# Side-chain changes at a minibinder interface

The target is a putative restriction endonuclease domain-containing protein from Cyanobacteriota.

Target sequence: MAIAKQIQLSEEFILPPDEIESDEPEFESSLHLQQIILLLQCLEWLWQDRNDFFAAGNLSVYYIYNSPEQPTKLRDFCGPDFFVVLNTVRKNRKSWMVWREGGKYPNLIVEILCDSTAKVDRTEKKQLYQDVFRLPDYYFDPVTLEFAGFTLVSGQYQLLQPNEQGLLWSEQLKLYLGVYESQLRYFTSEGELVPTPEEFAKQAQSQLDEAQQLELERQEKIRTTRSKTTQSTIKSVRRRTKSLNVK

Starting binder sequence: RHRRFHFSELMLSQLLRFFRRYARNGDGGSYYAYRKARRLWRDGNFREANNLLQRALSEDHLRSFFRRFFRRR

This is the structural model for those sequences.
């Protein structure tokens, strides 16, 4: 059933208190938490110089919708495992309260599945995300490694098709999402893995080591050339002739 | 120019929020990590706070914590 008028949620109605502490569900497994942290860590690192977004894990989203039973608007909440809001102030929040955020909803949600029974319960969340939040959402199972994404076409979810590398594009993030080493990861538009800070540091150290090795090889080549020049000068007078044929 | 790795203060704030919930249940390792990381964070030692919390999030520590936590309901 189509419901939702995304009405501007400004001062047209009585606002709840300014700060409602998030009522997050408990983490379901260590894999669940680690995947959320990984998504946060990589994005926060990649976008460290930006101040126009908010990314969060396991943080309540409070929203307002029209009830079919009306006539009043109702307040409700859900707890996405991971979400990103674009074009907003990058600051701490105890929750995401749509009415305090200019009527803004998250631009993208990722749900981390915990077991097969969670898939049944997700029907209501998927309907909420399609009809009220109206955002693309992604689902990843860290045990089975199943990964799927949905985008809206004329108000209805359509399954995203992967590229040749098996990656799903996010127009909101301008990044690919895909499975790498049993985890959900970001990739650049060129298909390169977005590293964790630890991975970046290892790559930088390896590049430094390679550059240092190339410089050592360059210095050895200079030293060998100088030795041959010196030896060639000496050998125009002496007995070692075959080393000098290389001039 | 050197590029230094700097976790955002917001990332650390979220990590501390995650650990605050675990620390309430009396897991010694998680509670110690939370307390130490919070102090480091307040003192501006963000890299050390993050590294401590990431080590404390190792599967061994969290697996033990999750087993006790889920058994409580």
């Amino acid at each position: 059933m189509a419901i939702a008028k995304q009405i501007q949620l400004s001062e047209e109605f009585i606002l709840p208190p300014d700060e409602i502490e998030s009522d997050e569900p408990e983490f379901e497994s260590s894999l669940h938490l680690q995947q959320i942290i990984l998504l946060l860590q990589c994005l926060e690192w990649l976008w460290q110089d930006r101040n126009d977004f908010f990314a969060a894990g396991n943080l309540s989203v409070y929203y307002i919708y029209n009830s079919p039973e009306q006539p009043t608007k109702l307040r409700d909440f859900c707890g996405p495992d991971f979400f990103v809001v674009l074009n907003t102030v990058r600051k701490n929040r105890k929750s995401w309260m749509v009415w305090r955020e200019g009527g803004k909803y998250p631009n993208l949600i990722v749900e981390i599945l915990c077991d097969s029974t969670a898939k049944v319960d997700r029907t209501e969340k998927k309907q909420l995300y399609q009809d009220v939040f109206r955002l693309p959402d992604y689902y990843f199972d860290p045990v089975t490694l199943e990964f799927a994404g949905f985008t809206l076409v004329s108000g209805q979810y359509q399954l995203l098709q992967p590229n040749e590398q098996g990656l799903l594009w996010s127009e909101q993030l301008k990044l690919y999402l895909g499975v790498y080493e049993s985890q959900l990861r970001y990739f650049t538009s060129e298909g390169e893995l977005v590293p964790t800070p630890e991975e970046f540091a290892k790559q930088a150290q390896s590049q430094l080591d390679e550059a240092q090795q190339l410089e050592l090889e360059r210095q050895e080549k200079i030293r060998t050339t100088r030795s041959k020049t010196t030896q060639s000068t000496i050998k125009s007078v002496r007995r070692r002739t075959k080393s000098l044929n290389v001039k | 120019r050197h590029r230094r790795f700097h976790f955002s203060e917001l990332m650390l704030s979220q990590l501390l929020r995650f650990f605050r919930r675990y620390a309430r249940n009396g897991d010694g390792g998680s509670y110690y990590a939370y307390r130490k990381a919070r102090r480091l964070w307040r003192d501006g030692n963000f890299r050390e706070a993050n590294n401590l919390l990431q080590r404390a999030l190792s599967e061994d520590h969290l697996r033990s914590f999750f087993r006790r936590f889920f058994r409580r309901r």

All structures and shifts in binding described here come from computational prediction, not measurement.

## The binder's first helix

The first variant combines p.Arg21Lys and p.Phe70Ala. Binder Arg21 only grazes target Glu24, Pro25, Glu26 and Asn58, while Phe70, in the third helix, has no lasting target contact. The pair is predicted to be neutral, so the starting design remains the template, the best design so far on which each variant is built. Lys21 hydrogen-bonds to Asn58 and the backbone of Glu24, and binder Arg20 gains a salt bridge with target Glu21. Added polar contacts need not improve a design, perhaps because water competes for them.

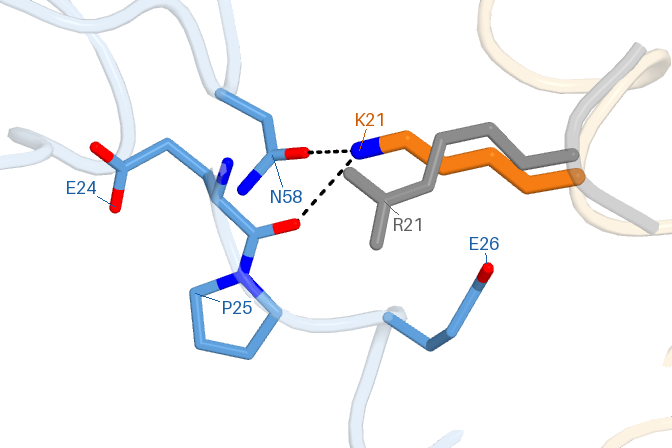
The p.Arg21Lys change beside target Glu24, Pro25, Glu26 and Asn58, with the old side chain gray, the new one orange and target residues blue. In every panel, a dashed line is a polar contact in that particular model; only those that persist from model to model count as bonds in the text.

Next come p.Arg17Lys and p.Phe18Thr. Binder Arg17 hydrogen-bonds to the backbone of target Gly57 and Asn58, and Phe18 rests against target Phe27, Leu33, Ile36, Ile37, Leu40 and Gly57. This variant ranks lower and is dropped. It has no reliable placement on the target. Lysine offers fewer hydrogen-bond donors than arginine, and threonine is small and polar for such a hydrophobic patch, so either change could be responsible.

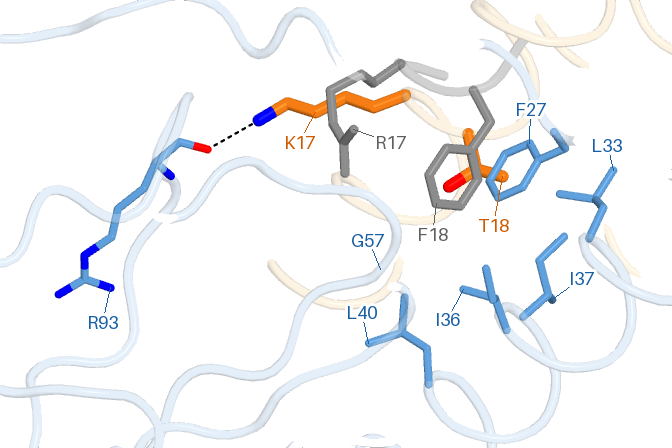
The p.Phe18Thr and p.Arg17Lys changes, with target residues including Phe27, Leu33, Ile36, Ile37, Leu40 and Gly57.

The change p.Phe18Met replaces the same ring on that hydrophobic patch, leaving Arg17 in place. It comes out ahead in the prediction and becomes the template. The binder shifts, with Met18 contacting target Ile36, Gly57 and Asn58. Binder Arg21 gains a hydrogen bond to Asn58, and Tyr22 reaches target Ser29. Methionine touches fewer residues than the ring did, but its flexible, nonpolar chain may let the whole helix settle better.

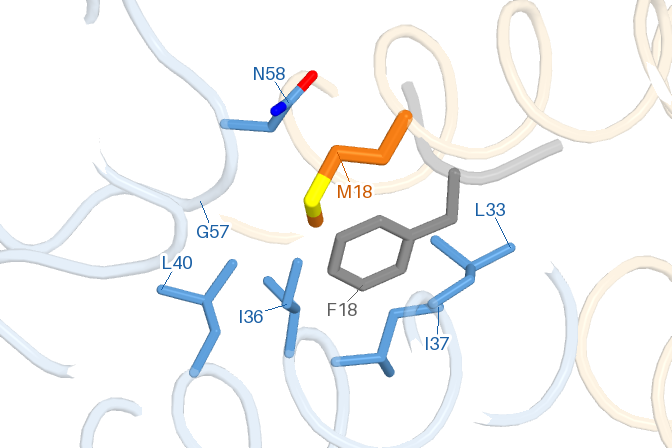
The p.Phe18Met change near target Ile36, Ile37, Leu40, Gly57 and Asn58, with the old binder superposed on the new pose.

One turn along, p.Tyr22Ala removes a binder ring that lies against target Ser29, Ser30 and Leu33. The change is predicted to be deleterious and is not kept. Ala22 hardly reaches Leu33, and the binder moves, losing the contact of Met11 with target Glu44 and the bond from Arg21 to target Asn58. The tyrosine probably braces this end of the helix.

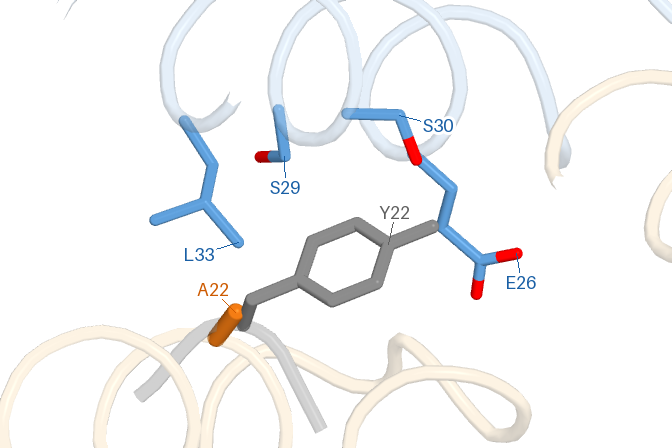
The p.Tyr22Ala change beside target Glu26, Ser29, Ser30 and Leu33.

The next variant pairs p.Met11Leu with p.Leu15Trp. Binder Met11 sits against target Leu40, Gln41 and Glu44, and Leu15 touches target Ile37. It ranks much higher, and both changes enter the template. Leu11 keeps the same partners, while Trp15 spans Leu33 and Ile37. Elsewhere, binder Met18 gains target Leu33, Leu57 gains Ser30, and Asn50 hydrogen-bonds to Gln41, although the bond from Arg21 to Asn58 is lost. The broad indole ring plausibly buries more hydrophobic surface, but neither change is tested alone, so the credit belongs to the pair.

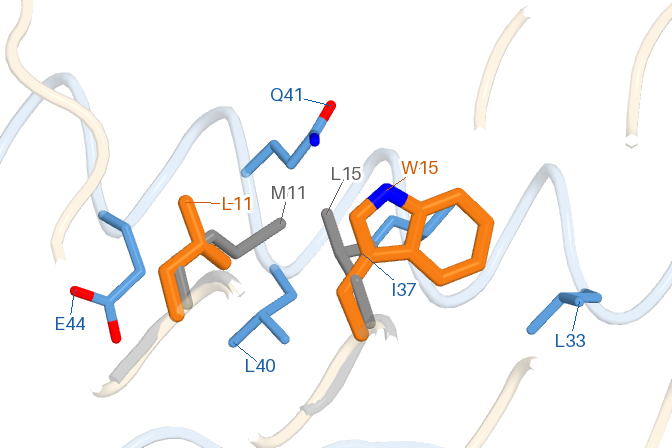
The p.Met11Leu and p.Leu15Trp changes with target Leu33, Ile37, Leu40, Gln41 and Glu44.

## Around target Gly57, Gln41 and Ser30

Two polar binder residues are replaced in p.Arg17Ala and p.Gln54Leu. Arg17 bonds to the backbone of target Gly57 and Asn58, and Gln54, in the third helix, bonds to target Gln41. The variant comes out behind in the prediction, leaving the template unchanged. Ala17 has no stable partner, and Leu54 only brushes target Ile37, Gln41 and Glu198. Binder Arg21 regains its bond to Asn58, but His61 loses its packing against target Ser30 and Gln34. Neither new side chain can hydrogen-bond, a likely cost that cannot be apportioned between them.

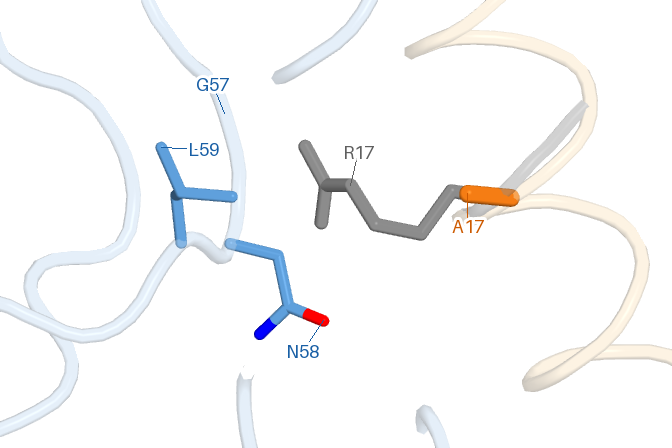
The p.Arg17Ala change beside target Gly57, Asn58 and Leu59.

On its own, p.Gln54His puts a different polar group in place of the binder glutamine bonded to target Gln41. The prediction is neutral, and the template keeps Gln54. His54 preserves the hydrogen bond and adds contact with target Ile37, which suggests that either polar side chain can serve here.

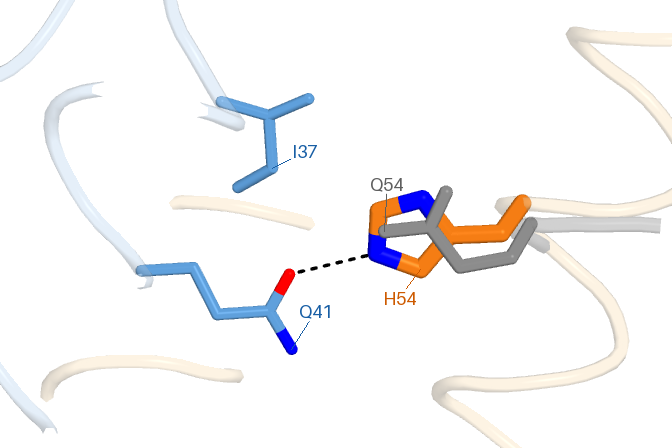
The p.Gln54His change next to target Ile37 and Gln41.

Further along that helix, p.His61Leu replaces a binder histidine that hydrogen-bonds to target Ser30 and nestles against Ser30, Leu31 and Gln34. This change is predicted to be beneficial and is carried forward. Leu61 touches the same three residues, while binder Tyr22 now supplies a hydrogen bond to Ser30. Leucine is easier to strip of water than histidine and may suit target Leu31 better, and the serine still has a polar partner.

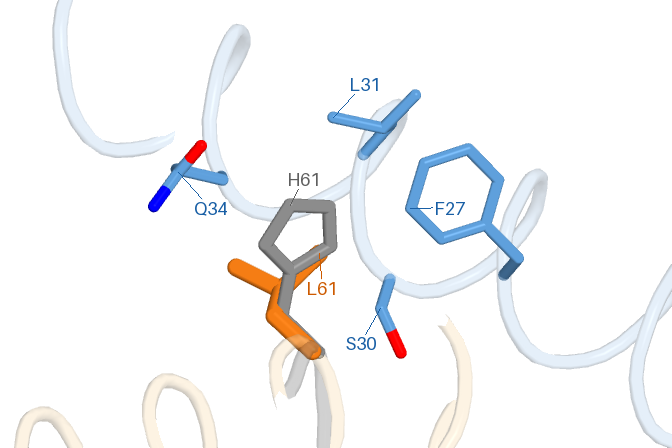
The p.His61Leu change with target Phe27, Ser30, Leu31 and Gln34, the old binder overlaid on the new pose.

With p.Asn50Arg, a long, charged side chain replaces the binder asparagine that hydrogen-bonds to target Gln41. The variant ranks far lower and is discarded. Arg50 makes only glancing contact with target Gln41 and Pro197, and the binder shifts. Its Phe7 gains target Glu44 and Trp45, and Arg24 forms a salt bridge with Glu19, but Phe5 leaves Trp45 and Pro197, and Trp15 leaves Leu33. Arginine is probably too long to reproduce the asparagine's bond without displacing the binder.

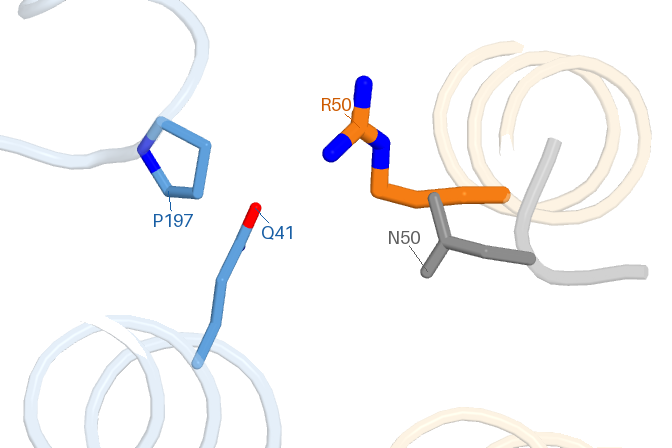
The p.Asn50Arg change near target Gln41 and Pro197.

## The binder's third helix and its surroundings

The change p.Leu53Ile swaps one isomer for another at a binder position with no persistent target contact. It is predicted to be strongly deleterious, so Leu53 stays. Ile53 also sits clear of the target, yet the pose changes. Binder Phe5 loses target Trp45, Phe7 loses Pro197 and Trp15 loses Leu33, while Leu10 gains Arg90 and Trp15 gains Gln41. Direct contacts at position 53 cannot explain this, but isoleucine branches close to the backbone and may disturb how the binder's helices fit together.

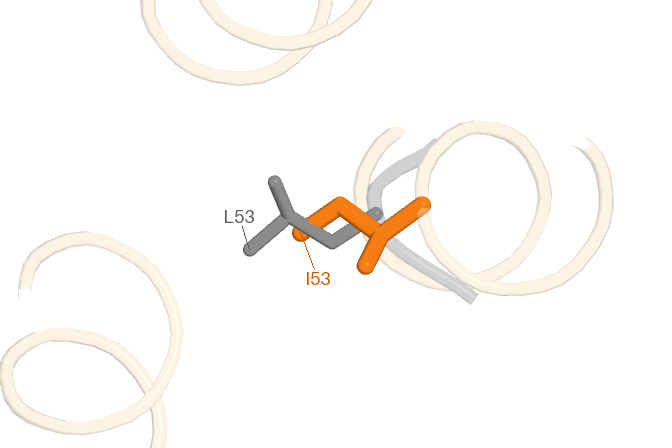
The p.Leu53Ile change, with no target residue near enough to draw.

In p.Ser58Val, a nonpolar side chain replaces a binder serine that likewise has no regular partner on the target. The variant ranks about level with the template and is not adopted. Val58 stays out of the interface too, and the loss of a salt bridge between binder Arg71 and target Glu24 carries no evident penalty.

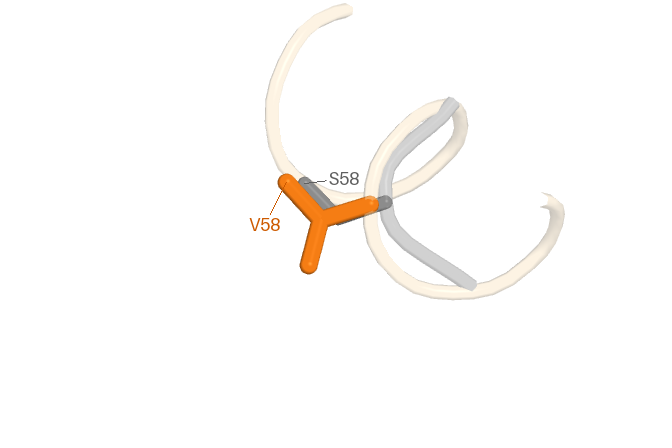
The p.Ser58Val change, with no target residue in drawing range.

Another variant joins p.Arg21Lys to p.Phe65Arg. In this template, binder Arg21 bonds to the backbone of target Asn58, and Phe65 leans on target Phe27. Together they are predicted to be neutral, and neither is retained. The binder shifts, Lys21 only skims Asn58, and the bridge from Arg71 to target Glu24 disappears. Arg65 still lies against Phe27, perhaps because its long chain and flat, charged tip can cover a ring much as phenylalanine does.

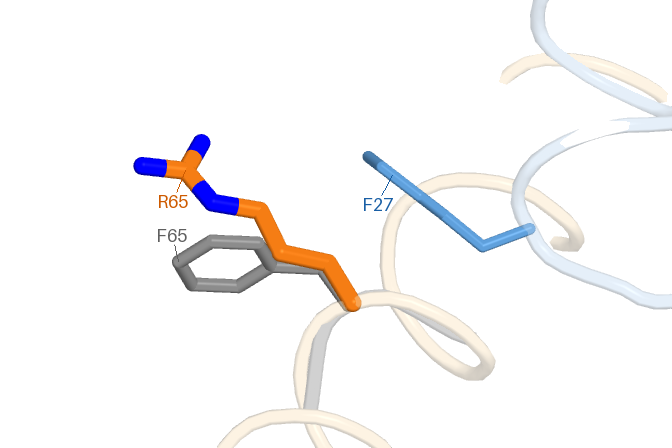
The p.Phe65Arg change beside target Phe27, with the old binder superposed on the new pose.

Next are p.Leu52Val and p.Arg71Val. Binder Leu52 makes no sustained target contact, whereas Arg71 forms salt bridges with target Asp23 and Glu24. The variant comes out neither ahead nor behind in the prediction, so the template stands. Neither valine engages the target, and binder Ser13 loses its bond to target Asn92 while Arg17 loses contact with Leu59. The salt bridges seem dispensable, possibly because they lie near the binder's mobile end.

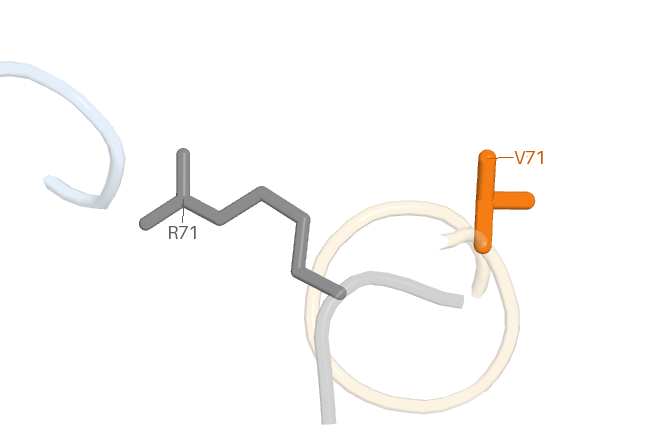
The p.Arg71Val change, with the old binder overlaid on the new pose and no target residue close enough to show.

In the binder's second helix, p.Tyr32Arg replaces a tyrosine that has no consistent contact with the target. Its predicted effect is neutral, and it is left out. Arg32 finds no partner either, although binder His2 picks up target Ala204. This position probably lies too far outside the interface for the swap to matter.

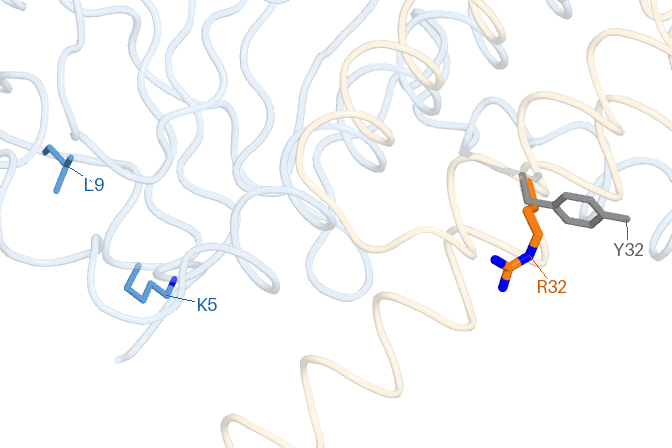
The p.Tyr32Arg change with target Lys5 and Leu9.

Back in the third helix, p.Leu57Asp replaces a binder leucine seated against target Ser30, Leu33 and Gln34. The variant falls far behind in the prediction and is set aside. No dependable pose emerges. A short, negatively charged side chain would sacrifice hydrophobic packing and be costly to bury beside Leu33, which likely explains the result.

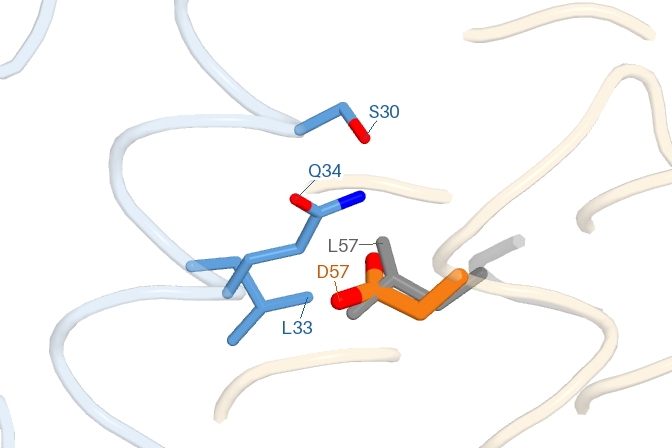
The p.Leu57Asp change beside target Ser30, Leu33 and Gln34.

The changes p.Tyr22Ala and p.Leu62Ile are made together. Binder Tyr22 now both contacts target Ser29, Ser30 and Leu33 and hydrogen-bonds to Ser30, while Leu62 has no firm target contact. The variant ranks much lower and is not kept. Its position on the target is uncertain. Losing the tyrosine fits the earlier result for Ala22, but the template has since changed and Ile62 may also contribute.

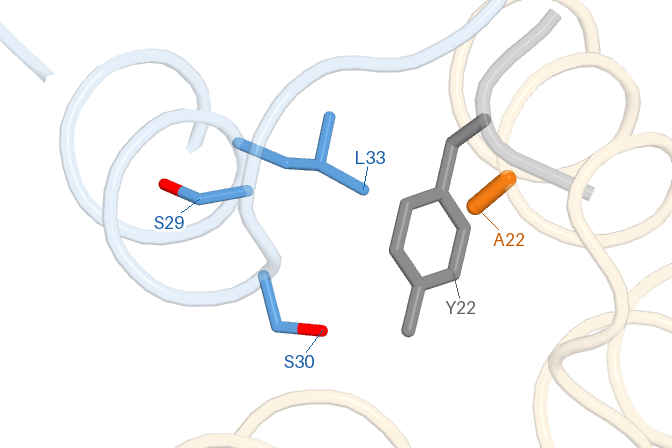
The p.Tyr22Ala change with target Ser29, Ser30 and Leu33.

## The whole interface

The best design carries p.Met11Leu, p.Leu15Trp, p.Phe18Met and p.His61Leu. It ranks far higher than the start, and its interface is predicted with confidence.

Final binder sequence: RHRRFHFSELLLSQWLRMFRRYARNGDGGSYYAYRKARRLWRDGNFREANNLLQRALSEDLLRSFFRRFFRRR

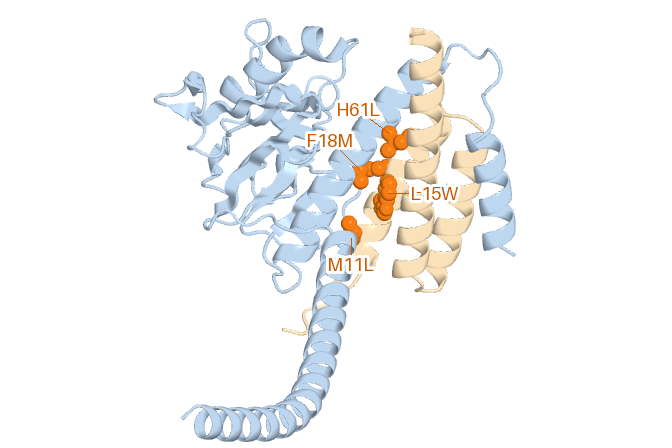
The final complex, with the target pale blue, the binder pale orange and side chains that differ from the start shown as orange spheres.

The predictions favor a binder that covers target Leu33, Ile36, Ile37 and Leu40 with nonpolar side chains: Leu11 and Trp15 as a pair, flexible Met18, and Leu57. Beside that patch, they favor the ring of Tyr22 at target Ser29 and Ser30, and nonpolar Leu61 against target Leu31. At target Gln41, they favor compact hydrogen-bonding partners, with asparagine at binder position 50 and glutamine or histidine at 54.

Binder Arg17, which bonds to the backbone of target Gly57 and Asn58, appears worth keeping, though it is only ever changed alongside another residue. Binder Gln14, bonded to the backbone of target Ala55 and Gly57, and Phe5, against target Trp45 and Pro197, also take part in the modelled interface but are untested.

The predictions argue against aspartate at binder position 57, arginine at 50, alanine at 22 and isoleucine at 53, even though Leu53 does not itself hold the target. The changes tried at binder positions 21, 32, 52, 58, 65, 70 and 71 make little predicted difference, so close packing around the hydrophobic patch appears to matter more than peripheral salt bridges.